Interviewer: An aspartate in a loop of SsgA, a sporulation and cell division protein, takes both a salt bridge and a hydrogen bond from our starting minibinder.

The target sequence is: MCPTLEQPTRARLVTPDYQEVQIRATLRYTPADPFAVHIDFPASASVDDTHVTWTFARALLEEGLTTPAGIGDVHLWPCGPFHTVVELRSPHGMAMIRFDTPSLRRFLRRSYAVVEPGGENLEPFLDAGLTSLLGGV

The binder starts as: GTFEIIKKWLEKQGIKEKRYEDGKIYFESEDGAKFALELDEKKNVVYLTIETPEGQKYYYQFKE

Backbone model:
Amino acid sequence: MCPTLEQPTRARLVTPDYQEVQIRATLRYTPADPFAVHIDFPASASVDDTHVTWTFARALLEEGLTTPAGIGDVHLWPCGPFHTVVELRSPHGMAMIRFDTPSLRRFLRRSYAVVEPGGENLEPFLDAGLTSLLGGV
Amino acid sequence: GTFEIIKKWLEKQGIKEKRYEDGKIYFESEDGAKFALELDEKKNVVYLTIETPEGQKYYYQFKE
Repeated sequence: MCPTLEQPTRARLVTPDYQEVQIRATLRYTPADPFAVHIDFPASASVDDTHVTWTFARALLEEGLTTPAGIGDVHLWPCGPFHTVVELRSPHGMAMIRFDTPSLRRFLRRSYAVVEPGGENLEPFLDAGLTSLLGGV
Repeated sequence: GTFEIIKKWLEKQGIKEKRYEDGKIYFESEDGAKFALELDEKKNVVYLTIETPEGQKYYYQFKE
């Protein structure tokens, strides 16, 4: 079986009124979509009480551990030496999720063992990844 | 560069360039999938944003 990397990870959902709720997210990486990472959030962590997956660049996650970075509706920044904030915007609102940076670094290191950075191939991604995304939707 | 590779792939799928706006090149398929490509000075795609017809969004970044 082609391995999908999954890493259950505890995080804290930060509300606009500065309350924090511990949530259990799952980080995923697959060679079928080598440029991206996926984060699954439980229904309790979403605005509309549904299970949600966010997909964004692996390179963005790596950059966001050390400097503020963002693409579209996804922004990340370091929050002190041991925490990273992921900000996710949707039509229904904005969520800020605080992760332990070492947990994100471990996930990235494990993902690099699956497909090394710079070893992601554009043409197979177009042929398999994007074709599946467009056809499977 | 990567722009030519991605553009050729989009055209092969029947996905047409619609406009250039604010440093981004937009393509759209007949069924409503939307692609936004942001290029560097060497005409490599740095960012690719995809929105499916159902509204699911994907954010890709390619290495320089």

What kind of evidence are we discussing?

Designer: Every structure and binding outcome here is a computational estimate, with no measurement behind it. Each variant carries swaps in the binder and is compared with the parent sequence, the best design up to that point.

Interviewer: T2 in the binder's helix touches target L122, while in its sheet Y47 touches target I71 and K57 pairs with target D73. What do T2V, Y47R and K57I do to the interaction?

Designer: They are predicted to loosen it, so the parent sequence stays. No reliable binding pose emerges. Losing the salt bridge and putting a charge beside I71 could both hurt, but their effects cannot be separated.

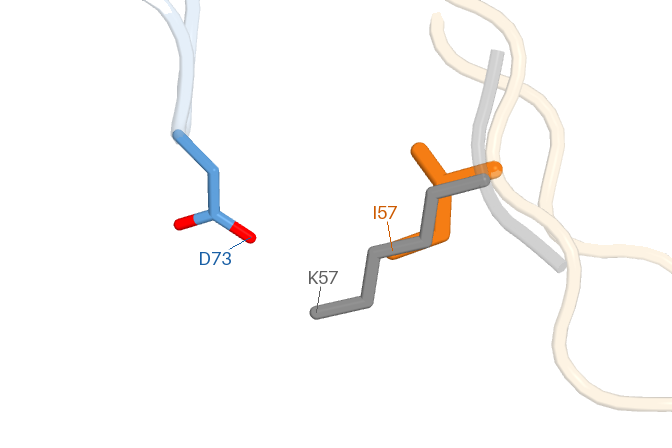
K57I near target D73, overlaid on the parent's pose, with the old side chain gray, the new one orange and the target blue. Each close-up shows one of several predicted models, with close polar atoms joined by dashes; the text goes by what most predictions agree on, which may be fewer bonds.

Interviewer: Binder F35, in strand 3, rests on target L134, and Q61, in strand 5, on target A59 and I71. Can F35L with Q61N be regarded as beneficial?

Designer: No, the pair is detrimental in the prediction, and the binder's placement becomes uncertain. Both side chains shrink, so they may fall short of their partners.

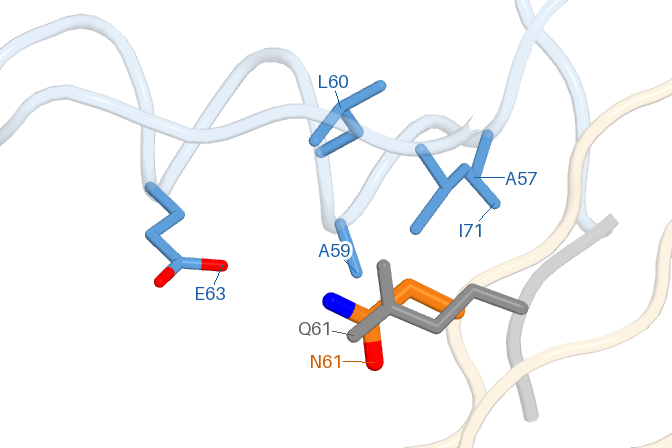
Q61N beside target A59, L60 and I71.

Interviewer: T2 touches target L122, whereas Y26 in strand 2 and T49 in strand 4 have no lasting target contact. Tell me what T2S, Y26L and T49I do to affinity.

Designer: They raise predicted affinity, and this variant becomes the parent sequence. S2 only grazes L122, but I49 now packs against target I71. Binder Q56 gains a hydrogen bond to the backbone of target T53, Y59 reaches target W54, and Q61 leaves target A59. Pairing two hydrophobic isoleucines is a plausible reason, though no swap is isolated.

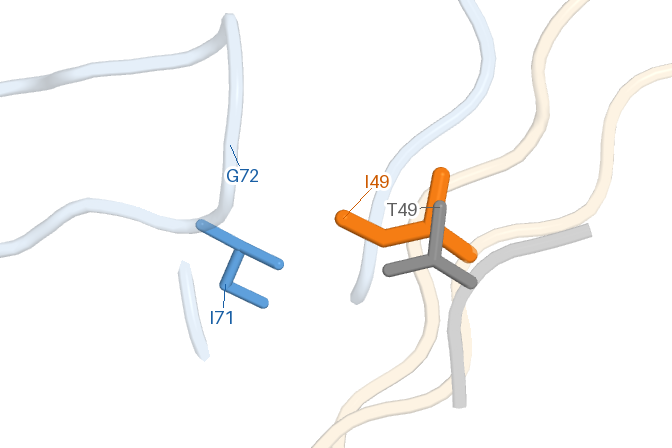
T49I beside target I71 and G72.

Interviewer: Q61 now touches just target I71. True or false: Q61W strengthens binding.

Designer: False; predicted binding gets weaker. The tryptophan spreads across target A59, L60, E63 and I71, and binder K63 also reaches A59. These added contacts don't explain the decline. Perhaps a bulky ring suits the charged E63 less well than a flexible, polar glutamine does.

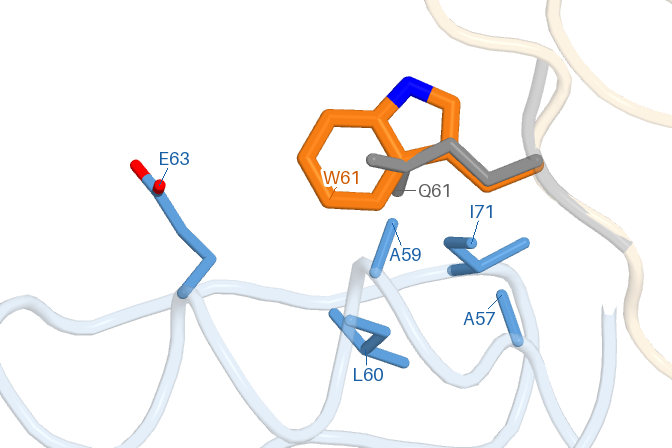
Q61W among target A59, L60, E63 and I71.

Interviewer: W9, in the helix, lies against target L126, L130 and L134 and hydrogen-bonds to the L126 backbone. Say what W9E does to the interaction.

Designer: It greatly loosens the modelled interaction, leaving no dependable pose. The likely cause is that glutamate brings a charge to a leucine patch and cannot cover it as the broad ring does.

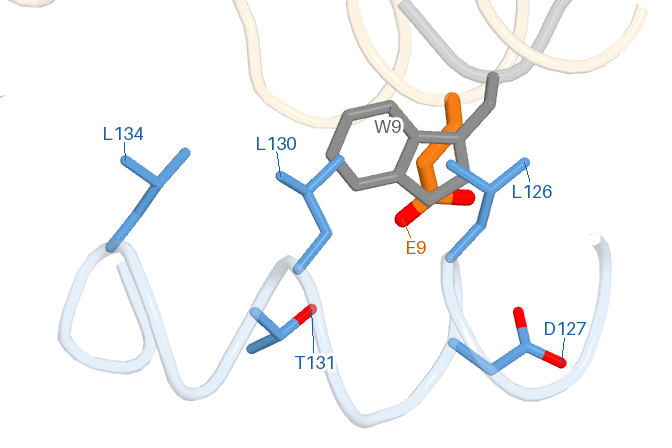
W9E facing target L126, L130 and L134.

Interviewer: I49 and Q61 both touch target I71, and K57 pairs with target D73. Do I49Y, K57R and Q61V benefit engagement?

Designer: No, they are predicted to be strongly detrimental, and the complex is unresolved. Arginine keeps the charge but changes its geometry, tyrosine may crowd I71, and valine has less reach than glutamine. Any of these could contribute.

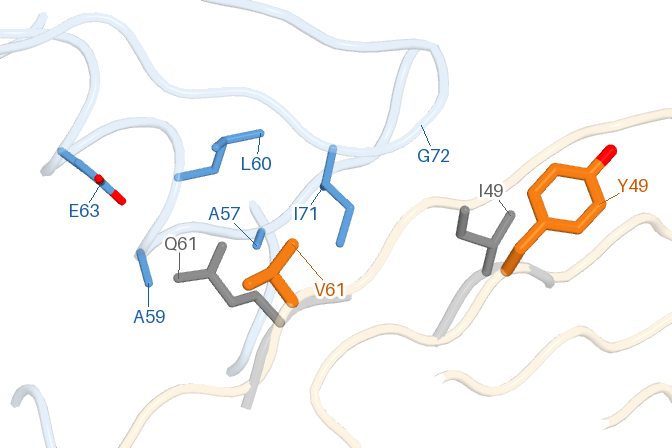
Q61V and I49Y around target A59, I71 and G72.

Interviewer: Back to W9 on the target's leucines. What does W9M do to affinity?

Designer: It sharply lowers predicted affinity, with no convincing placement of the binder. Methionine is hydrophobic and uncharged, so charge alone seems an incomplete account of this position. Both single swaps suggest a need for tryptophan's size, flat shape or hydrogen-bonding nitrogen.

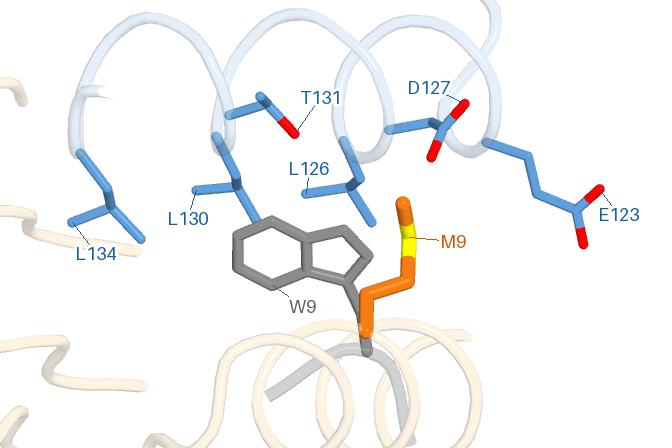
W9M facing target L126, D127, L130 and L134.

Interviewer: I6, also in the helix, sits against target L122 and L126. True or false: I6L strengthens binding.

Designer: False; computed binding gets much weaker, and the pose is uncertain. Leucine has the same size and similar hydrophobicity but branches farther from the backbone, so the fit probably depends on shape.

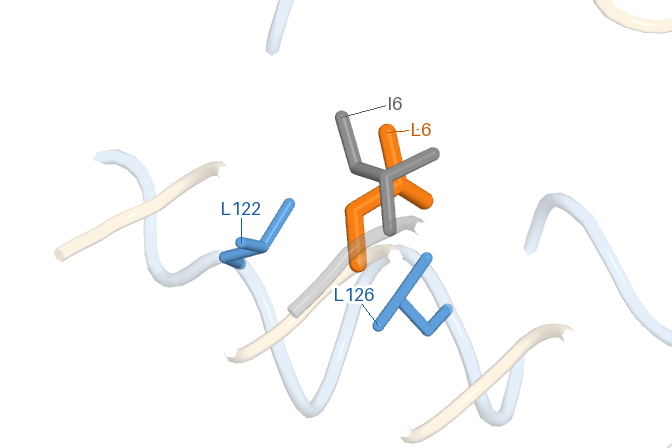
I6L beside target L122 and L126.

Interviewer: Y47 touches target I71. In strand 5, Y60 hydrogen-bonds to target D33 and contacts target F35, A36 and F125, while K63 pairs with target E63. What do Y47L, Y60A and K63R do to the interaction?

Designer: They loosen it severely in the prediction, which offers no trustworthy pose. Alanine would leave the space of the Y60 ring empty, although the other swaps may share the blame.

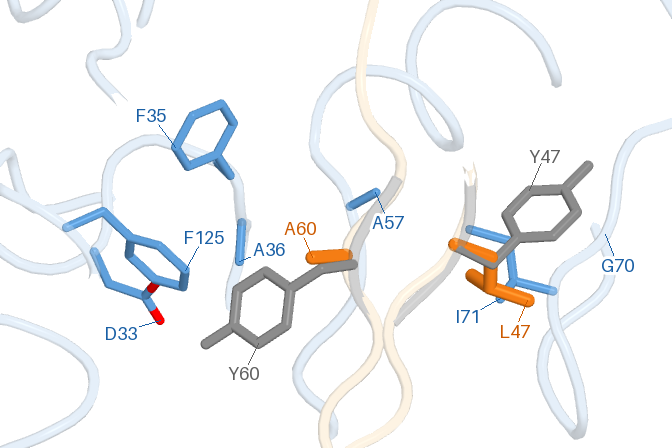
Y60A and Y47L overlaid on the parent's pose, near target D33, F35, I71 and F125.

Interviewer: E38, in strand 3, has no regular target partner, and K63 has that salt bridge to target E63. Can E38R with K63P be considered beneficial?

Designer: Yes, the pair is predicted to be beneficial, and both enter the parent sequence. P63 rests on target F35, while R38 has no steady contact. Binder Q61 gains target A57 and a hydrogen bond to the target's L60 backbone; I6 loses target L126, and Y59 loses target G72. Proline may steady the strand's end, or arginine may suit the acidic target.

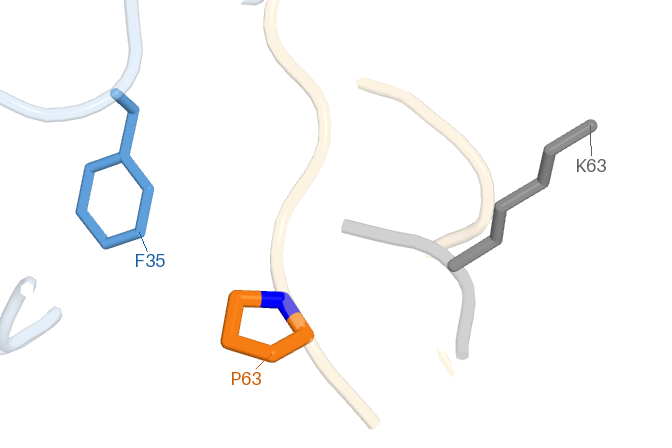
K63P beside target F35, with the old binder overlaid on the new pose.

Interviewer: Q61 has those new contacts and, like Y47, touches target I71. A33, in strand 3, has no stable target contact. Tell me what A33G, Y47F and Q61H do to affinity.

Designer: They lower expected affinity a great deal, and no clear pose remains. Histidine may miss glutamine's hydrogen bond, phenylalanine lacks the hydroxyl, and glycine can destabilize a strand. Which matters is unknown.

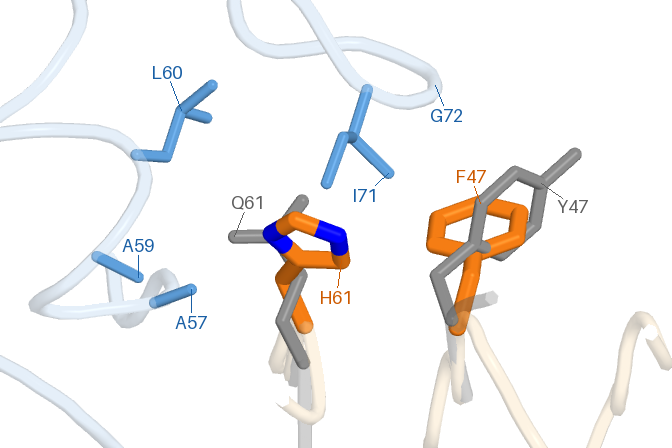
Q61H and Y47F near target A57, L60 and I71.

Interviewer: Q13, in the helix, just brushes target V137. True or false: Q13K strengthens binding.

Designer: False; modelled binding gets far weaker. K13 skims target T131 and V137, while binder Q61 loses target A57 and its bond to the L60 backbone. The faint local contacts don't explain so large a drop.

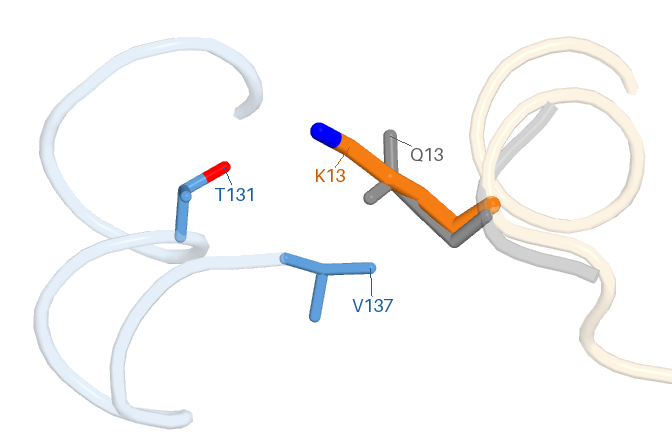
Q13K near target T131 and V137.

Interviewer: S2 grazes target L122, and F62, in strand 5, nestles among target F35, L122 and F125. Say what S2L and F62Q do to the interaction.

Designer: They are predicted to loosen it greatly, with no settled binding arrangement. A polar amide in that hydrophobic cluster is the likelier problem, but S2L cannot be cleared.

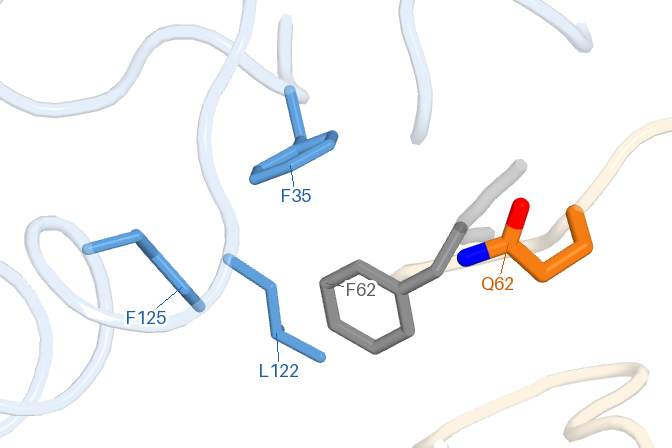
F62Q overlaid on the parent's pose, among target F35, L122 and F125.

Interviewer: W9 covers target L126 and L130, and I49 touches target I71. Y59, in strand 5, pairs its backbone with target T55 and A57, contacts target W54, F56, I71 and V74, and hydrogen-bonds to target D73. Are W9L, I49H and Y59K beneficial?

Designer: No, they are highly detrimental to predicted engagement, and the binder cannot be placed reliably. Lysine might seem a match for D73, but the variant removes aromatic rings from both helix and sheet, probably weakening each side of the grip.

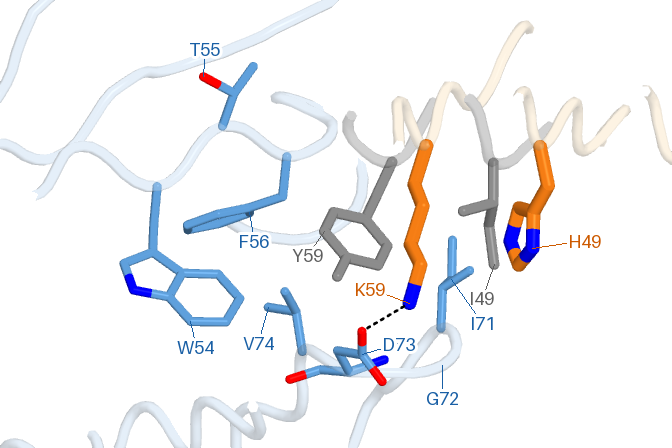
Y59K and I49H near target W54, F56, I71 and D73.

Interviewer: E41 sits in a binder loop without a consistent target contact. What does E41K do to affinity?

Designer: It raises predicted affinity greatly and joins the parent sequence. K41 has no steady partner either, but binder K43 now forms a salt bridge with target E63. I6 regains target L126, and W9 shifts its hydrogen bond from that residue's backbone to target D127. Y60 loses target F35, and Q61 loses target A57. The benefit looks indirect: reversing the charge may ease the loop's approach to an acidic surface.

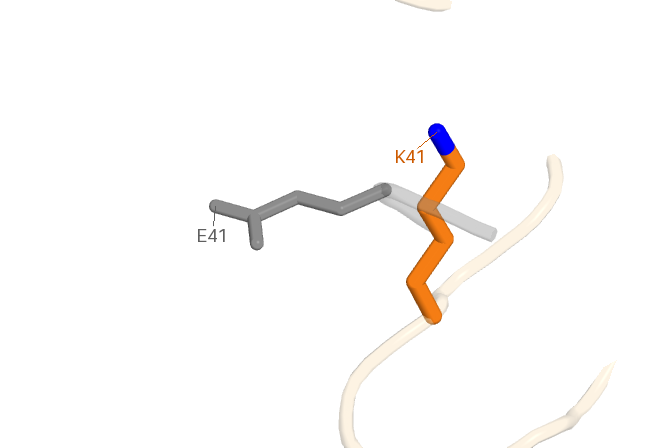
E41K with the old binder overlaid on the new pose and no target residue near enough to draw.

Interviewer: I49 touches target I71, and Q56, in strand 5, bonds to the target's T53 backbone. Y60 bonds to target D33 and contacts target A36, F125 and L133. True or false: I49L, Q56F and Y60F strengthen binding.

Designer: False; binding is predicted to be much weaker, without a credible pose. Neither phenylalanine side chain can make the old hydrogen bonds, which may matter alongside the altered branching at position 49.

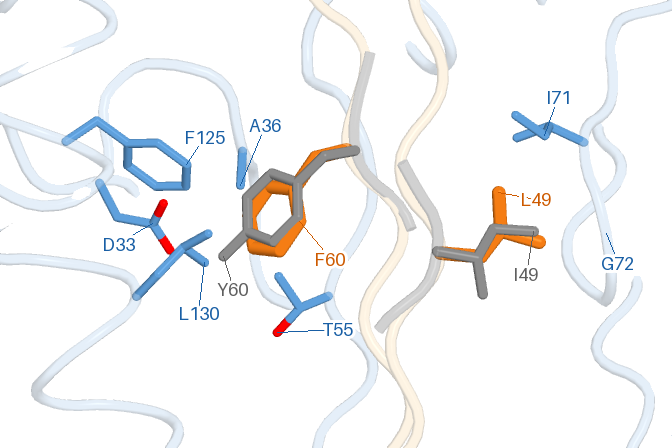
Y60F and I49L near target D33, A36, I71 and F125.

Interviewer: Binder F35 touches target L134, I50 in strand 4 touches target L130, and Y59 bonds to target D73. What do F35I, I50Y and Y59W do to the interaction?

Designer: They loosen the computed interaction considerably. I35 scarcely reaches L134, while Y50 meets target L133 and L134 and bonds to the L133 backbone. W59 keeps the strand pairing and most packing but loses the D73 hydrogen bond. W9 gains target T131 and L134, and I5 loses target E123. The missing bond or the rearranged packing could be responsible.

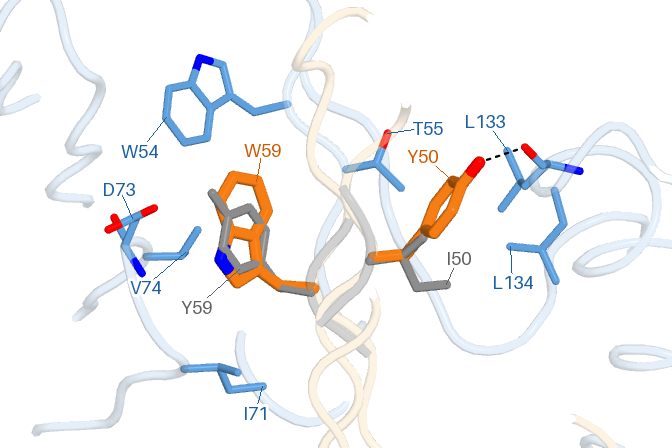
Y59W and I50Y near target W54, D73, L133 and L134.

Interviewer: S2 brushes target L122, and Y59 spans the target's W54 strand and D73 loop. Can S2V with Y59M be regarded as beneficial?

Designer: No, the predicted effect is strongly detrimental. V2 packs against L122, and M59 keeps the backbone pairing but loses target G72, D73 and V74. The binder's helix gives up contacts from I5 to E123, I6 to L126 and W9 to D127, although W9 gains target L134 and Q61 target I71. Tyrosine's reach into the loop probably matters, but valine may also shift the helix.

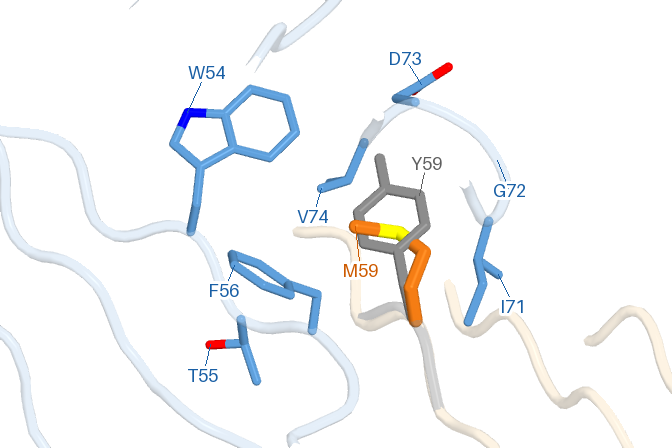
Y59M among target W54, F56, I71, D73 and V74.

Interviewer: Which design comes out best overall?

Designer: The one carrying T2S, Y26L, E38R, E41K, T49I and K63P. It is predicted to bind far better than the start, with a confidently modelled interface.

Its sequence is: GSFEIIKKWLEKQGIKEKRYEDGKILFESEDGAKFALRLDKKKNVVYLIIETPEGQKYYYQFPE

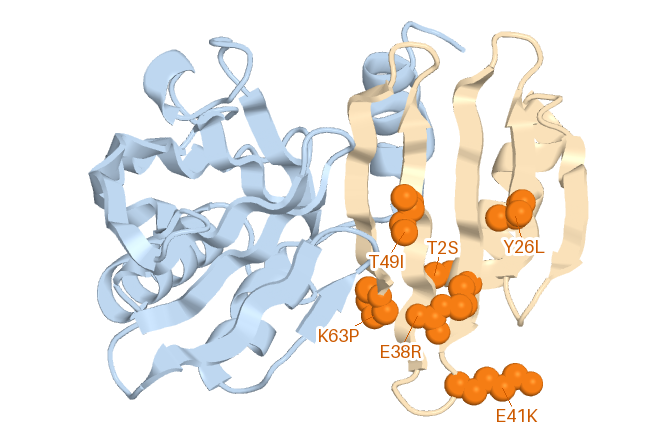
The final complex, with the target pale blue, the binder pale orange and side chains that differ from the start as orange spheres.

Interviewer: So what does this target want from a binder?

Designer: The predictions favor hydrophobic cover for target L122, L126, L130 and L134, supplied by binder I5, I6, W9, F35 and I50. Single swaps support tryptophan at 9 and isoleucine at 6 most directly.

They also favor a strand paired with target T55 and A57. Along it, binder Y59 and Y60 combine ring packing with hydrogen bonds to target D73 and D33, Y58 and F62 add aromatic packing, and Q56 and K57 supply polar partners. Binder Y47 and I49 cover target I71. Most evidence here comes from contacts and combined swaps, so individual preferences are less certain.

Positive charge is favored in the binder loop holding K41 and K43, though lysine at 13 fares poorly. The predictions argue against shrinking the interface aromatics, putting tryptophan at 61, or assuming that a similar side chain will fit equally well.